# Side-chain swaps in a minibinder against Kurthia RNA polymerase

Target, RNA polymerase from Kurthia (possibly a single domain): MDNPHWQELLTTHTQKLLHISFLYVKDWHAAEDIVQDVFVKYFETYEQFRHESSVTTYLTRMTINRSKDYLKSFRYRTQQLTTYFTQSITTKDSLIINEEQNEIADAILALPLKYREPVILYFYEELTFHEIAVLLHLPESTVHYRFTQAKLKLREQIPEKEWGLLNHE

Starting binder, 72 residues: MRRELLRHLLSPFLDELRQSGSSSDEDEEKLEEMLEILSSDGPISDETFREMVRFFFRVYLKFRREEERRER

Co-folded model of the target and the binder:
Amino acid sequence: MDNPHWQELLTTHTQKLLHISFLYVKDWHAAEDIVQDVFVKYFETYEQFRHESSVTTYLTRMTINRSKDYLKSFRYRTQQLTTYFTQSITTKDSLIINEEQNEIADAILALPLKYREPVILYFYEELTFHEIAVLLHLPESTVHYRFTQAKLKLREQIPEKEWGLLNHE
Amino acid sequence: MRRELLRHLLSPFLDELRQSGSSSDEDEEKLEEMLEILSSDGPISDETFREMVRFFFRVYLKFRREEERRER
């Protein structure tokens, strides 16, 4: 296996992993640390995973799991009590530069995690509800319910002209 | 094997970075030093290797943000 594979993985997918992590943790510095740790783990265990059929799925699952672990950590609770990340509340300095995507991202970030997570997985990972159910260890009917509720909550937060983004984009 | 992977990642990136002028000379010098360490047969602790990967990604993310700004 030659050099182009992991260089292409790096250049093509790092931004996606950062956005997914940011939607979980609401902090670009934490998202960068999480994604860095994911790639460190990948390099440490490359021999074990060079036969994997989908490295991208593996890296994404690790990113999600580490993001969820971060939310449970003492560091996250400490960070929530400070105003140190006032700039991270705005998405102007983020890797997200589209004004419409910023409004939707802000609305997603306002959702409780249980409603936010199915939305992230559906739109950013393009997983089916069945695959989301397997990943989250939930009944598929629960995933469908939470996704429906999340869409209703998002419609309340964004202008009607952007509602098409929730259904088709 | 993992040392060789990181070396093959760093060498082309350092060339790209020098051509663009997007980073500081200090970042470039540190990446070059890392390449020399990775090319030697000397031992590298797991912690040192992790620090190298983290530093590389920090510079890489900074470079990608600057490149995107310039293209717009």
């Amino acid at each position: 296996m030659d050099n182009p594979h992991w260089q292409e993985l790096l250049t093509t997918h790092t931004q996606k992993l950062l956005h997914i992590s940011f939607l979980y943790v609401k902090d670009w510095h934490a998202a960068e640390d999480i994604v860095q740790d994911v790639f460190v783990k990948y390099f440490e265990t490359y021999e074990q995973f060079r036969h994997e059929s989908s490295v991208t799925t593996y890296l994404t699952r690790m990113t999600i799991n580490r993001s969820k672990d971060y939310l449970k950590s003492f560091r996250y609770r400490t960070q929530q009590l400070t105003t140190y990340f006032t700039q991270s509340i705005t998405t102007k300095d983020s890797l997200i530069i589209n004004e419409e995507q910023n409004e939707i991202a802000d609305a997603i970030l306002a959702l409780p995690l249980k409603y936010r997570e199915p939305v992230i997985l559906y739109f950013y990972e393009e997983l089916t509800f069945h695959e989301i159910a397997v990943l989250l260890h939930l009944p598929e009917s629960t995933v469908h319910y939470r996704f429906t509720q999340a869409k209703l909550k998002l419609r309340e937060q964004i202008p009607e002209k952007e509602w098409g983004l929730l259904n088709h984009e | 094997m993992r040392r060789e992977l990181l070396r093959h990642l760093l060498s082309p990136f350092l060339d790209e970075l020098r051509q663009s002028g997007s980073s500081s000379d200090e970042d470039e010098e540190k990446l070059e030093e890392m390449l020399e360490i990775l090319s030697s047969d000397g031992p590298i602790s797991d912690e040192t290797f992790r620090e190298m990967v983290r530093f590389f990604f920090r510079v890489y993310l900074k470079f990608r943000r600057e490149e995107e700004r310039r293209e717009r």

The site was mostly helical, with a hydrophobic patch (target W6, L10, L18, F39, V40, F43) bordered by acidic target residues E32, D37 and E44. The binder met it with helix 1, including L5, H8 and L9, and helix 3, including residues 49 to 65. All structures and binding effects were computed, not measured. Each candidate was built from and compared with the reference, the best design up to that point.

## 1. V53A, R58K, K62R

Once V53A, R58K and K62R were made, the binder was predicted to grip the target more tightly, and this candidate became the reference. In helix 3, V53 had rested on target V40 and F43, whereas A53 only grazed V40. Binder R54 and F57 now reached V40, perhaps using the freed space. K58 and R62 made only marginal contact, but no swap could be credited alone.

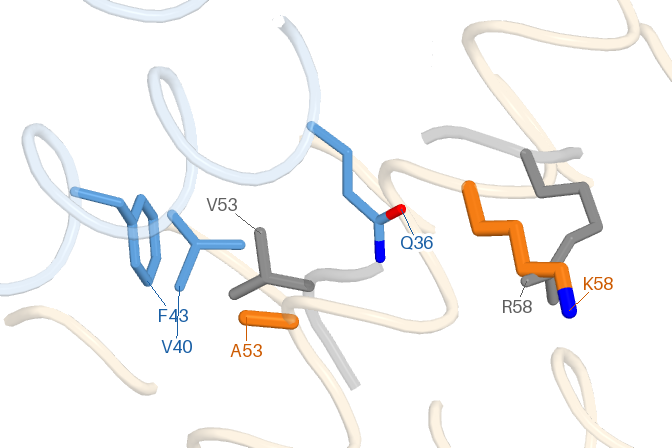
V53A and R58K near target Q36, V40 and F43, with old side chains gray, new ones orange and target residues blue. The close-ups each come from a single predicted structure, whose polar contacts are dashed; the description keeps to bonds found in a majority of the models.

## 2. K58R, L61P

Here K58R and L61P were examined. Predicted binding was greatly diminished, and no reliable pose emerged. Binder L61 had nestled against target L18, V35, Q36 and F39. Proline probably removed that packing and distorted helix 3, while K58R merely restored the starting residue.

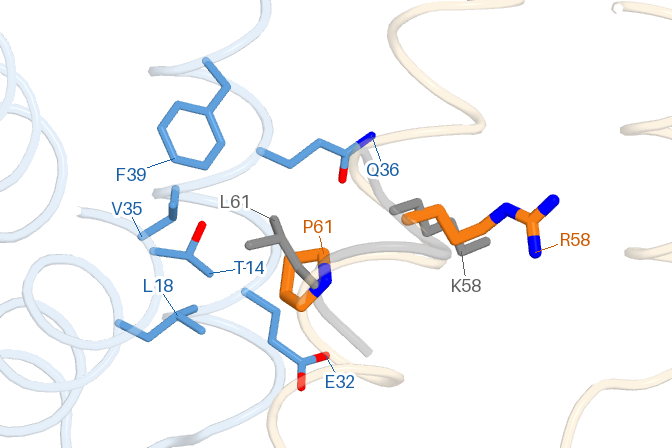
L61P and K58R, overlaid on the reference pose, near target L18, V35, Q36 and F39.

## 3. L9M, F57I

The L9M, F57I candidate was classified as reducing predicted affinity. Binder M9 traded target Q7 for F43. I57 kept target F39 and F43 and gained Q36, but lost L10 and V40, suggesting that isoleucine could not span the patch as the ring had. New hydrogen bonds from binder Y60 to the target backbone did not compensate.

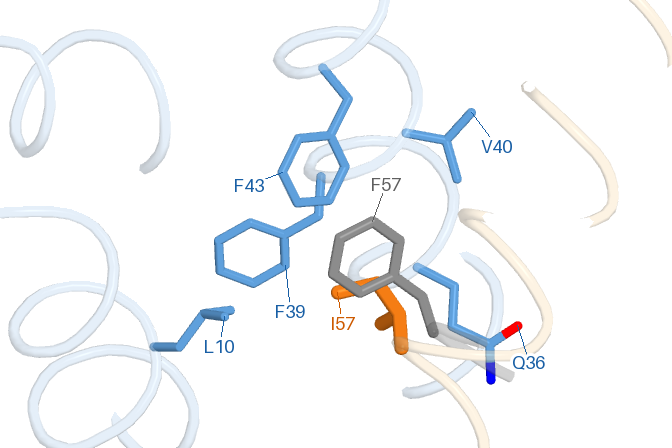
F57I near target L10, F39, V40 and F43.

## 4. R50E, R65I

Introducing R50E and R65I lowered the predicted affinity. Binder R50 had formed a salt bridge with target E44, and E50 put a negative charge beside it instead, a likely source of repulsion. Farther along helix 3, I65 exchanged the arginine's contact with target W28 for L18 and E32.

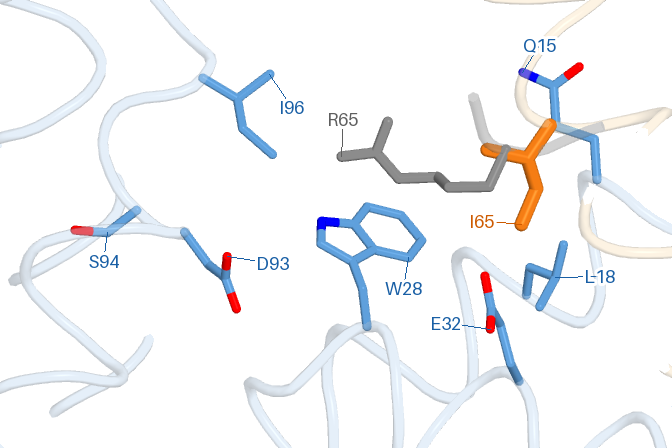
R65I near target L18, W28 and E32.

## 5. R54K, R65D

The outcome of R54K and R65D was a loss of predicted binding. Binder K54 still lay against target V40 but, despite its charge, lost the salt bridge to D37 and the backbone hydrogen bond with Q36. Binder D65 kept target W28 but brought a like charge close to E32.

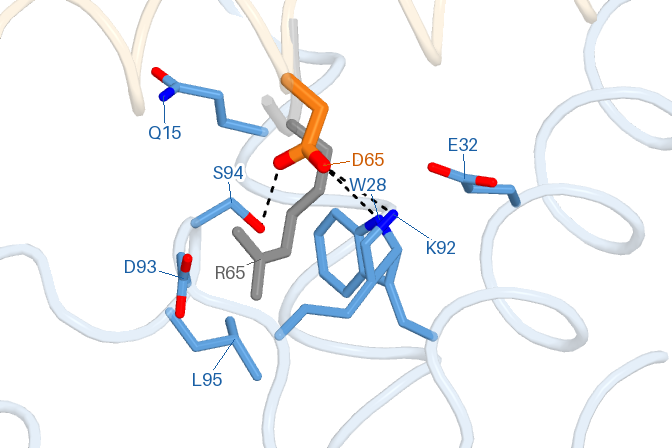
R65D near target W28 and E32.

## 6. F56I, Y60E, R62K

With F56I, Y60E and R62K made, the modelled grip was far looser, and the binder could not be placed with confidence. Binder Y60 had covered target L10 and T14, whereas the other two positions only brushed the target. Replacing that ring with a charge was the likeliest cause.

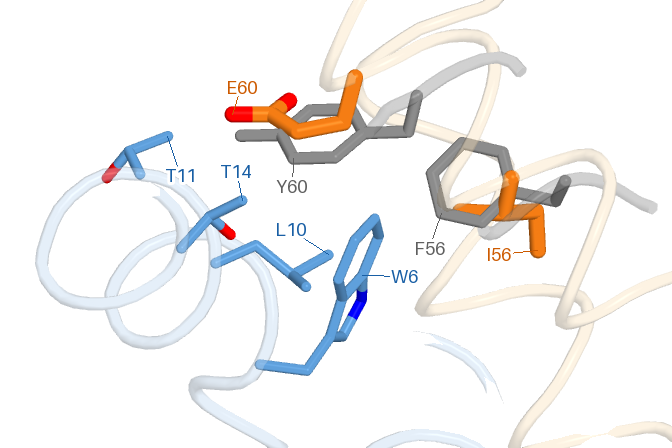
Y60E and F56I near target L10 and T14.

## 7. E4Y, L9F

E4Y and L9F were examined next. Predicted binding fell sharply, with no dependable pose. In helix 1, E4 had made no stable target contact, but L9 had fitted against target W6, Q7 and L10, where a rigid ring may have been too bulky.

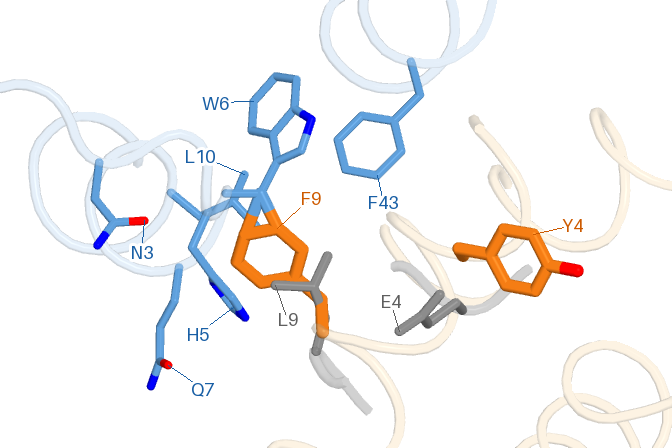
L9F and E4Y near target N3, W6, Q7 and L10.

## 8. R2Y, L9Y, R54M

The R2Y, L9Y, R54M candidate was classed as strongly reducing predicted affinity, and its pose was uncertain. It again put a ring at binder position 9, replaced R2, which had touched target F43, and removed the charge that paired with target D37. Any of these could have contributed.

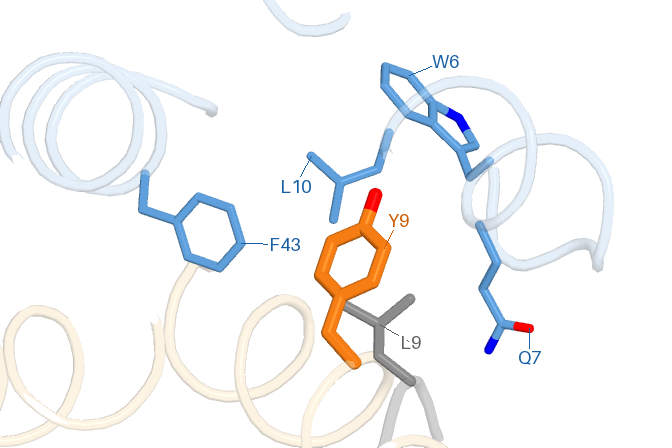
L9Y near target W6, Q7, L10 and F43.

## 9. E4H, R65F

Introducing E4H and R65F lowered the computed affinity. Binder position 4 still made no lasting contact, and F65 lay against target W28 as arginine had. The contacts did not explain the drop, although losing a positive charge near target E32 may have mattered.

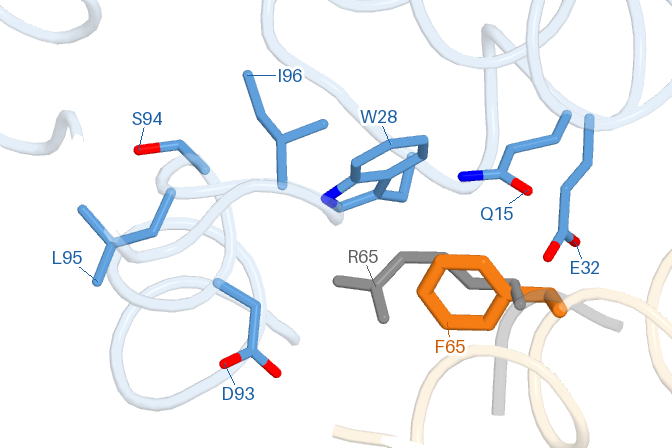
R65F near target W28 and E32.

## 10. L9R, R65I

The outcome of L9R and R65I was a large predicted loss of binding, without a trustworthy pose. R65I had left a pose intact in candidate 4, which pointed to L9R. A long, charged side chain would be poorly suited to the greasy surface of target W6 and L10.

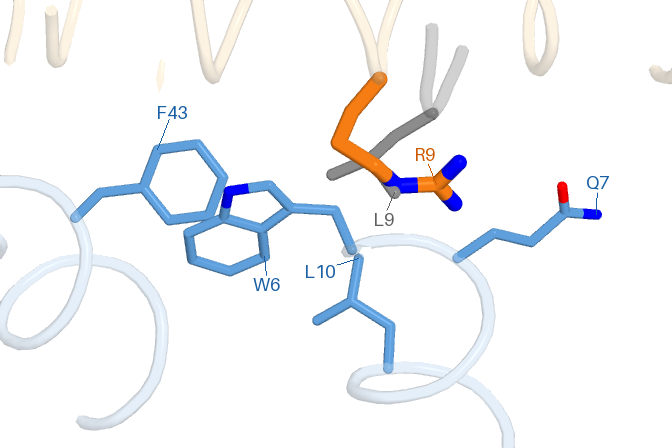
L9R near target W6, Q7 and L10.

## 11. E4A, R65M, E68Q

Once E4A, R65M and E68Q were made, the binder was expected to hold the target more loosely. Binder A4 made no persistent contact, M65 added target L18 and E32 to W28, and Q68 settled against target Q15. The extra packing did not account for the result, but the positive charge at binder position 65 was again missing.

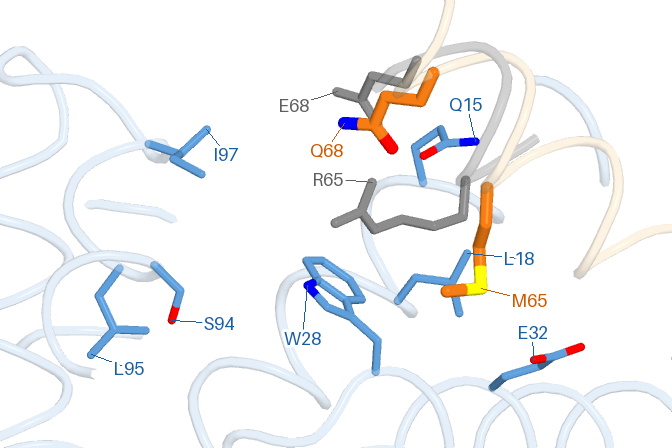
R65M and E68Q near target Q15, L18, W28 and E32.

## 12. L5I, L61E

Here L5I and L61E were examined. Modelled binding was greatly diminished, and no convincing pose was found. L5I was a conservative change beside target N3, W6 and F43. L61E seemed more disruptive, placing a carboxylate where leucine had met target L18, V35 and F39.

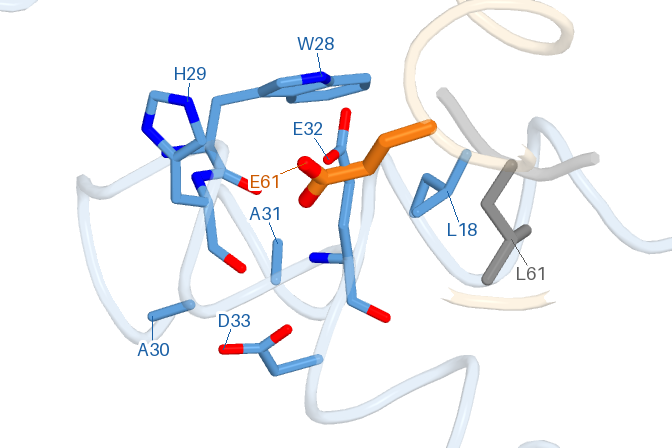
L61E, overlaid on the reference pose, near target L18, W28 and E32.

## 13. L5I, H8D

The L5I, H8D candidate was classified as reducing predicted affinity. Both binder positions lost target N3: I5 kept W6 and F43, while D8 moved onto W6. The pose shifted, and binder R54 and F57 came away from target V40, suggesting that a change in helix 1 had unsettled helix 3.

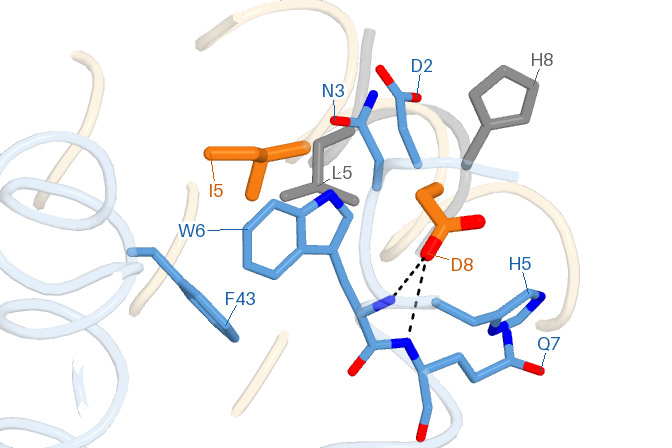
L5I and H8D near target N3, W6 and F43.

## 14. F56Y, R72Q

Introducing F56Y and R72Q raised the predicted affinity, making this candidate the reference. Binder Y56 only skimmed target L10, as F56 had, and the terminal Q72 kept a faint contact with target N98 but not E99. The benefit may have been indirect, since binder F57, R65 and E68 gained packing against target W6, E32 and Q15, respectively.

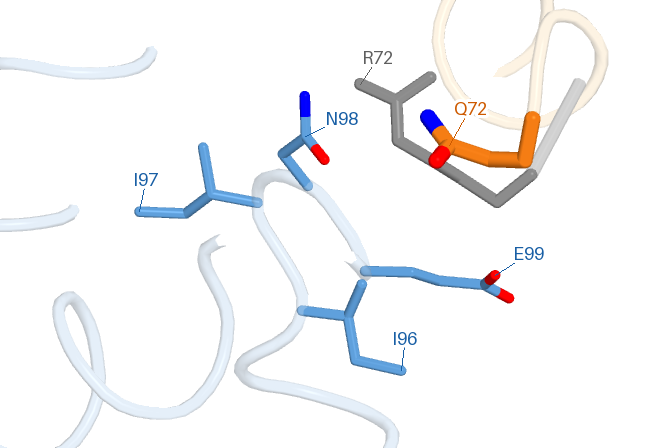
R72Q near target N98 and E99.

## 15. L6M, R54W

The outcome of L6M and R54W was a large loss of predicted binding. Binder M6 touched target F43 just as leucine had. W54 kept the backbone hydrogen bond with target Q36 and leaned on that residue, but gave up the D37 salt bridge and V40 packing, probably the main cost. Binder R64 also lost its backbone hydrogen bond with target Q15.

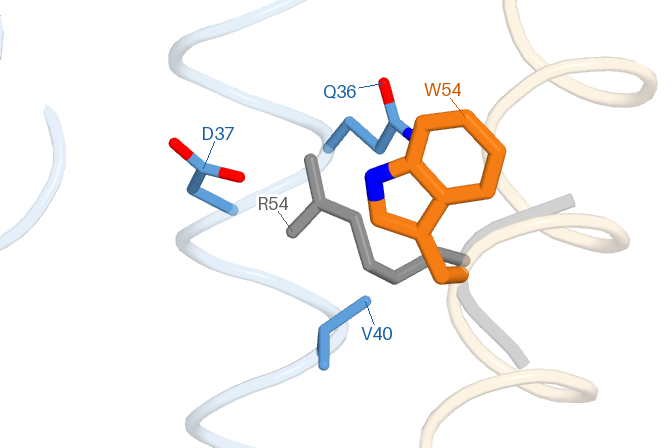
R54W near target Q36, D37 and V40.

## 16. L5N, K58G, L61F

With L5N, K58G and L61F made, the predicted grip was far looser, and the pose was unresolved. Each swap was a plausible liability. N5 was polar where leucine had met target W6 and F43, glycine tends to destabilize helices, and F61 may have overfilled the space beside target L18, V35 and F39.

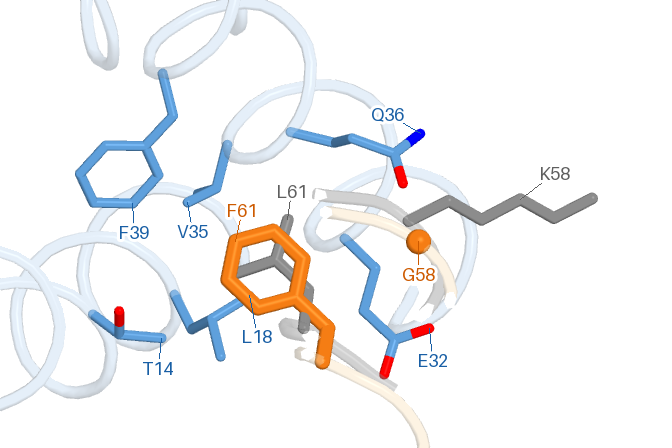
L61F and K58G near target L18, V35, Q36 and F39.

## 17. L5I, P12N

Here L5I and P12N were examined. Predicted binding was enhanced, and the candidate became the reference. Binder I5 kept target N3, W6 and F43 and added Y46, while Y56 settled onto target L10. N12, like P12, only grazed target Q7, though removing proline may have relaxed helix 1. L5I had also appeared in two weaker candidates, so its own contribution remained unclear.

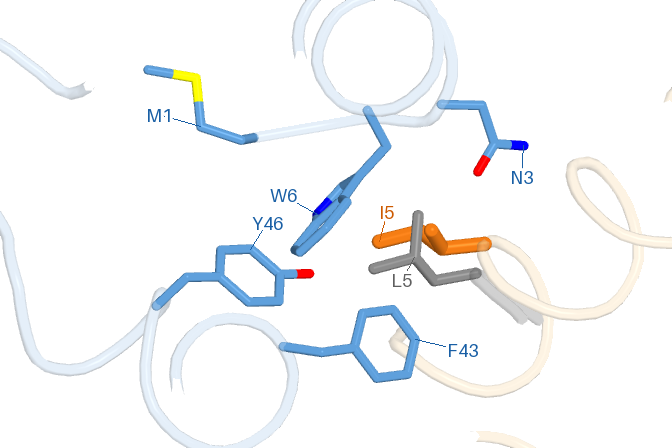
L5I near target N3, W6, F43 and Y46.

## What the predictions favored

Candidate 17 was the best overall, carrying the swaps from candidates 1, 14 and 17. Its predicted binding was far better than that of the starting binder, and its interface was modelled with confidence.

Final binder: MRREILRHLLSNFLDELRQSGSSSDEDEEKLEEMLEILSSDGPISDETFREMARFYFKVYLRFRREEERREQ

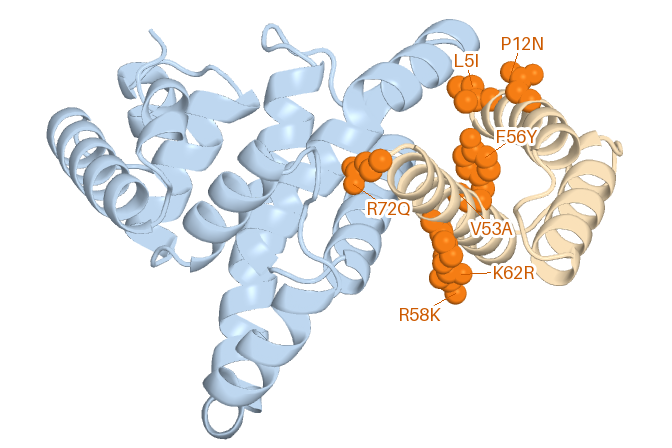
The final complex, with the target pale blue, the binder pale orange and side chains that differ from the start as orange spheres.

Because swaps always came in groups, preferences at single positions were inferred. The predictions favored a hydrophobic core on the binder: an aliphatic residue at 5 against target W6 and F43, leucine at 9 against W6 and L10, and leucine at 61 against L18, V35 and F39. They also favored aromatic rings at binder positions 57, spanning the patch, and 60, over target L10 and T14, with room left by a small residue at 53. At the rim, they favored binder arginines at 50, 54 and 65, facing target E44, D37 and E32.

The predictions disfavored rings or charges at binder positions 9 and 61, proline at 61, acidic residues at 8, 50, 60 and 65, and replacement of the rim arginines, even where the substitute added packing.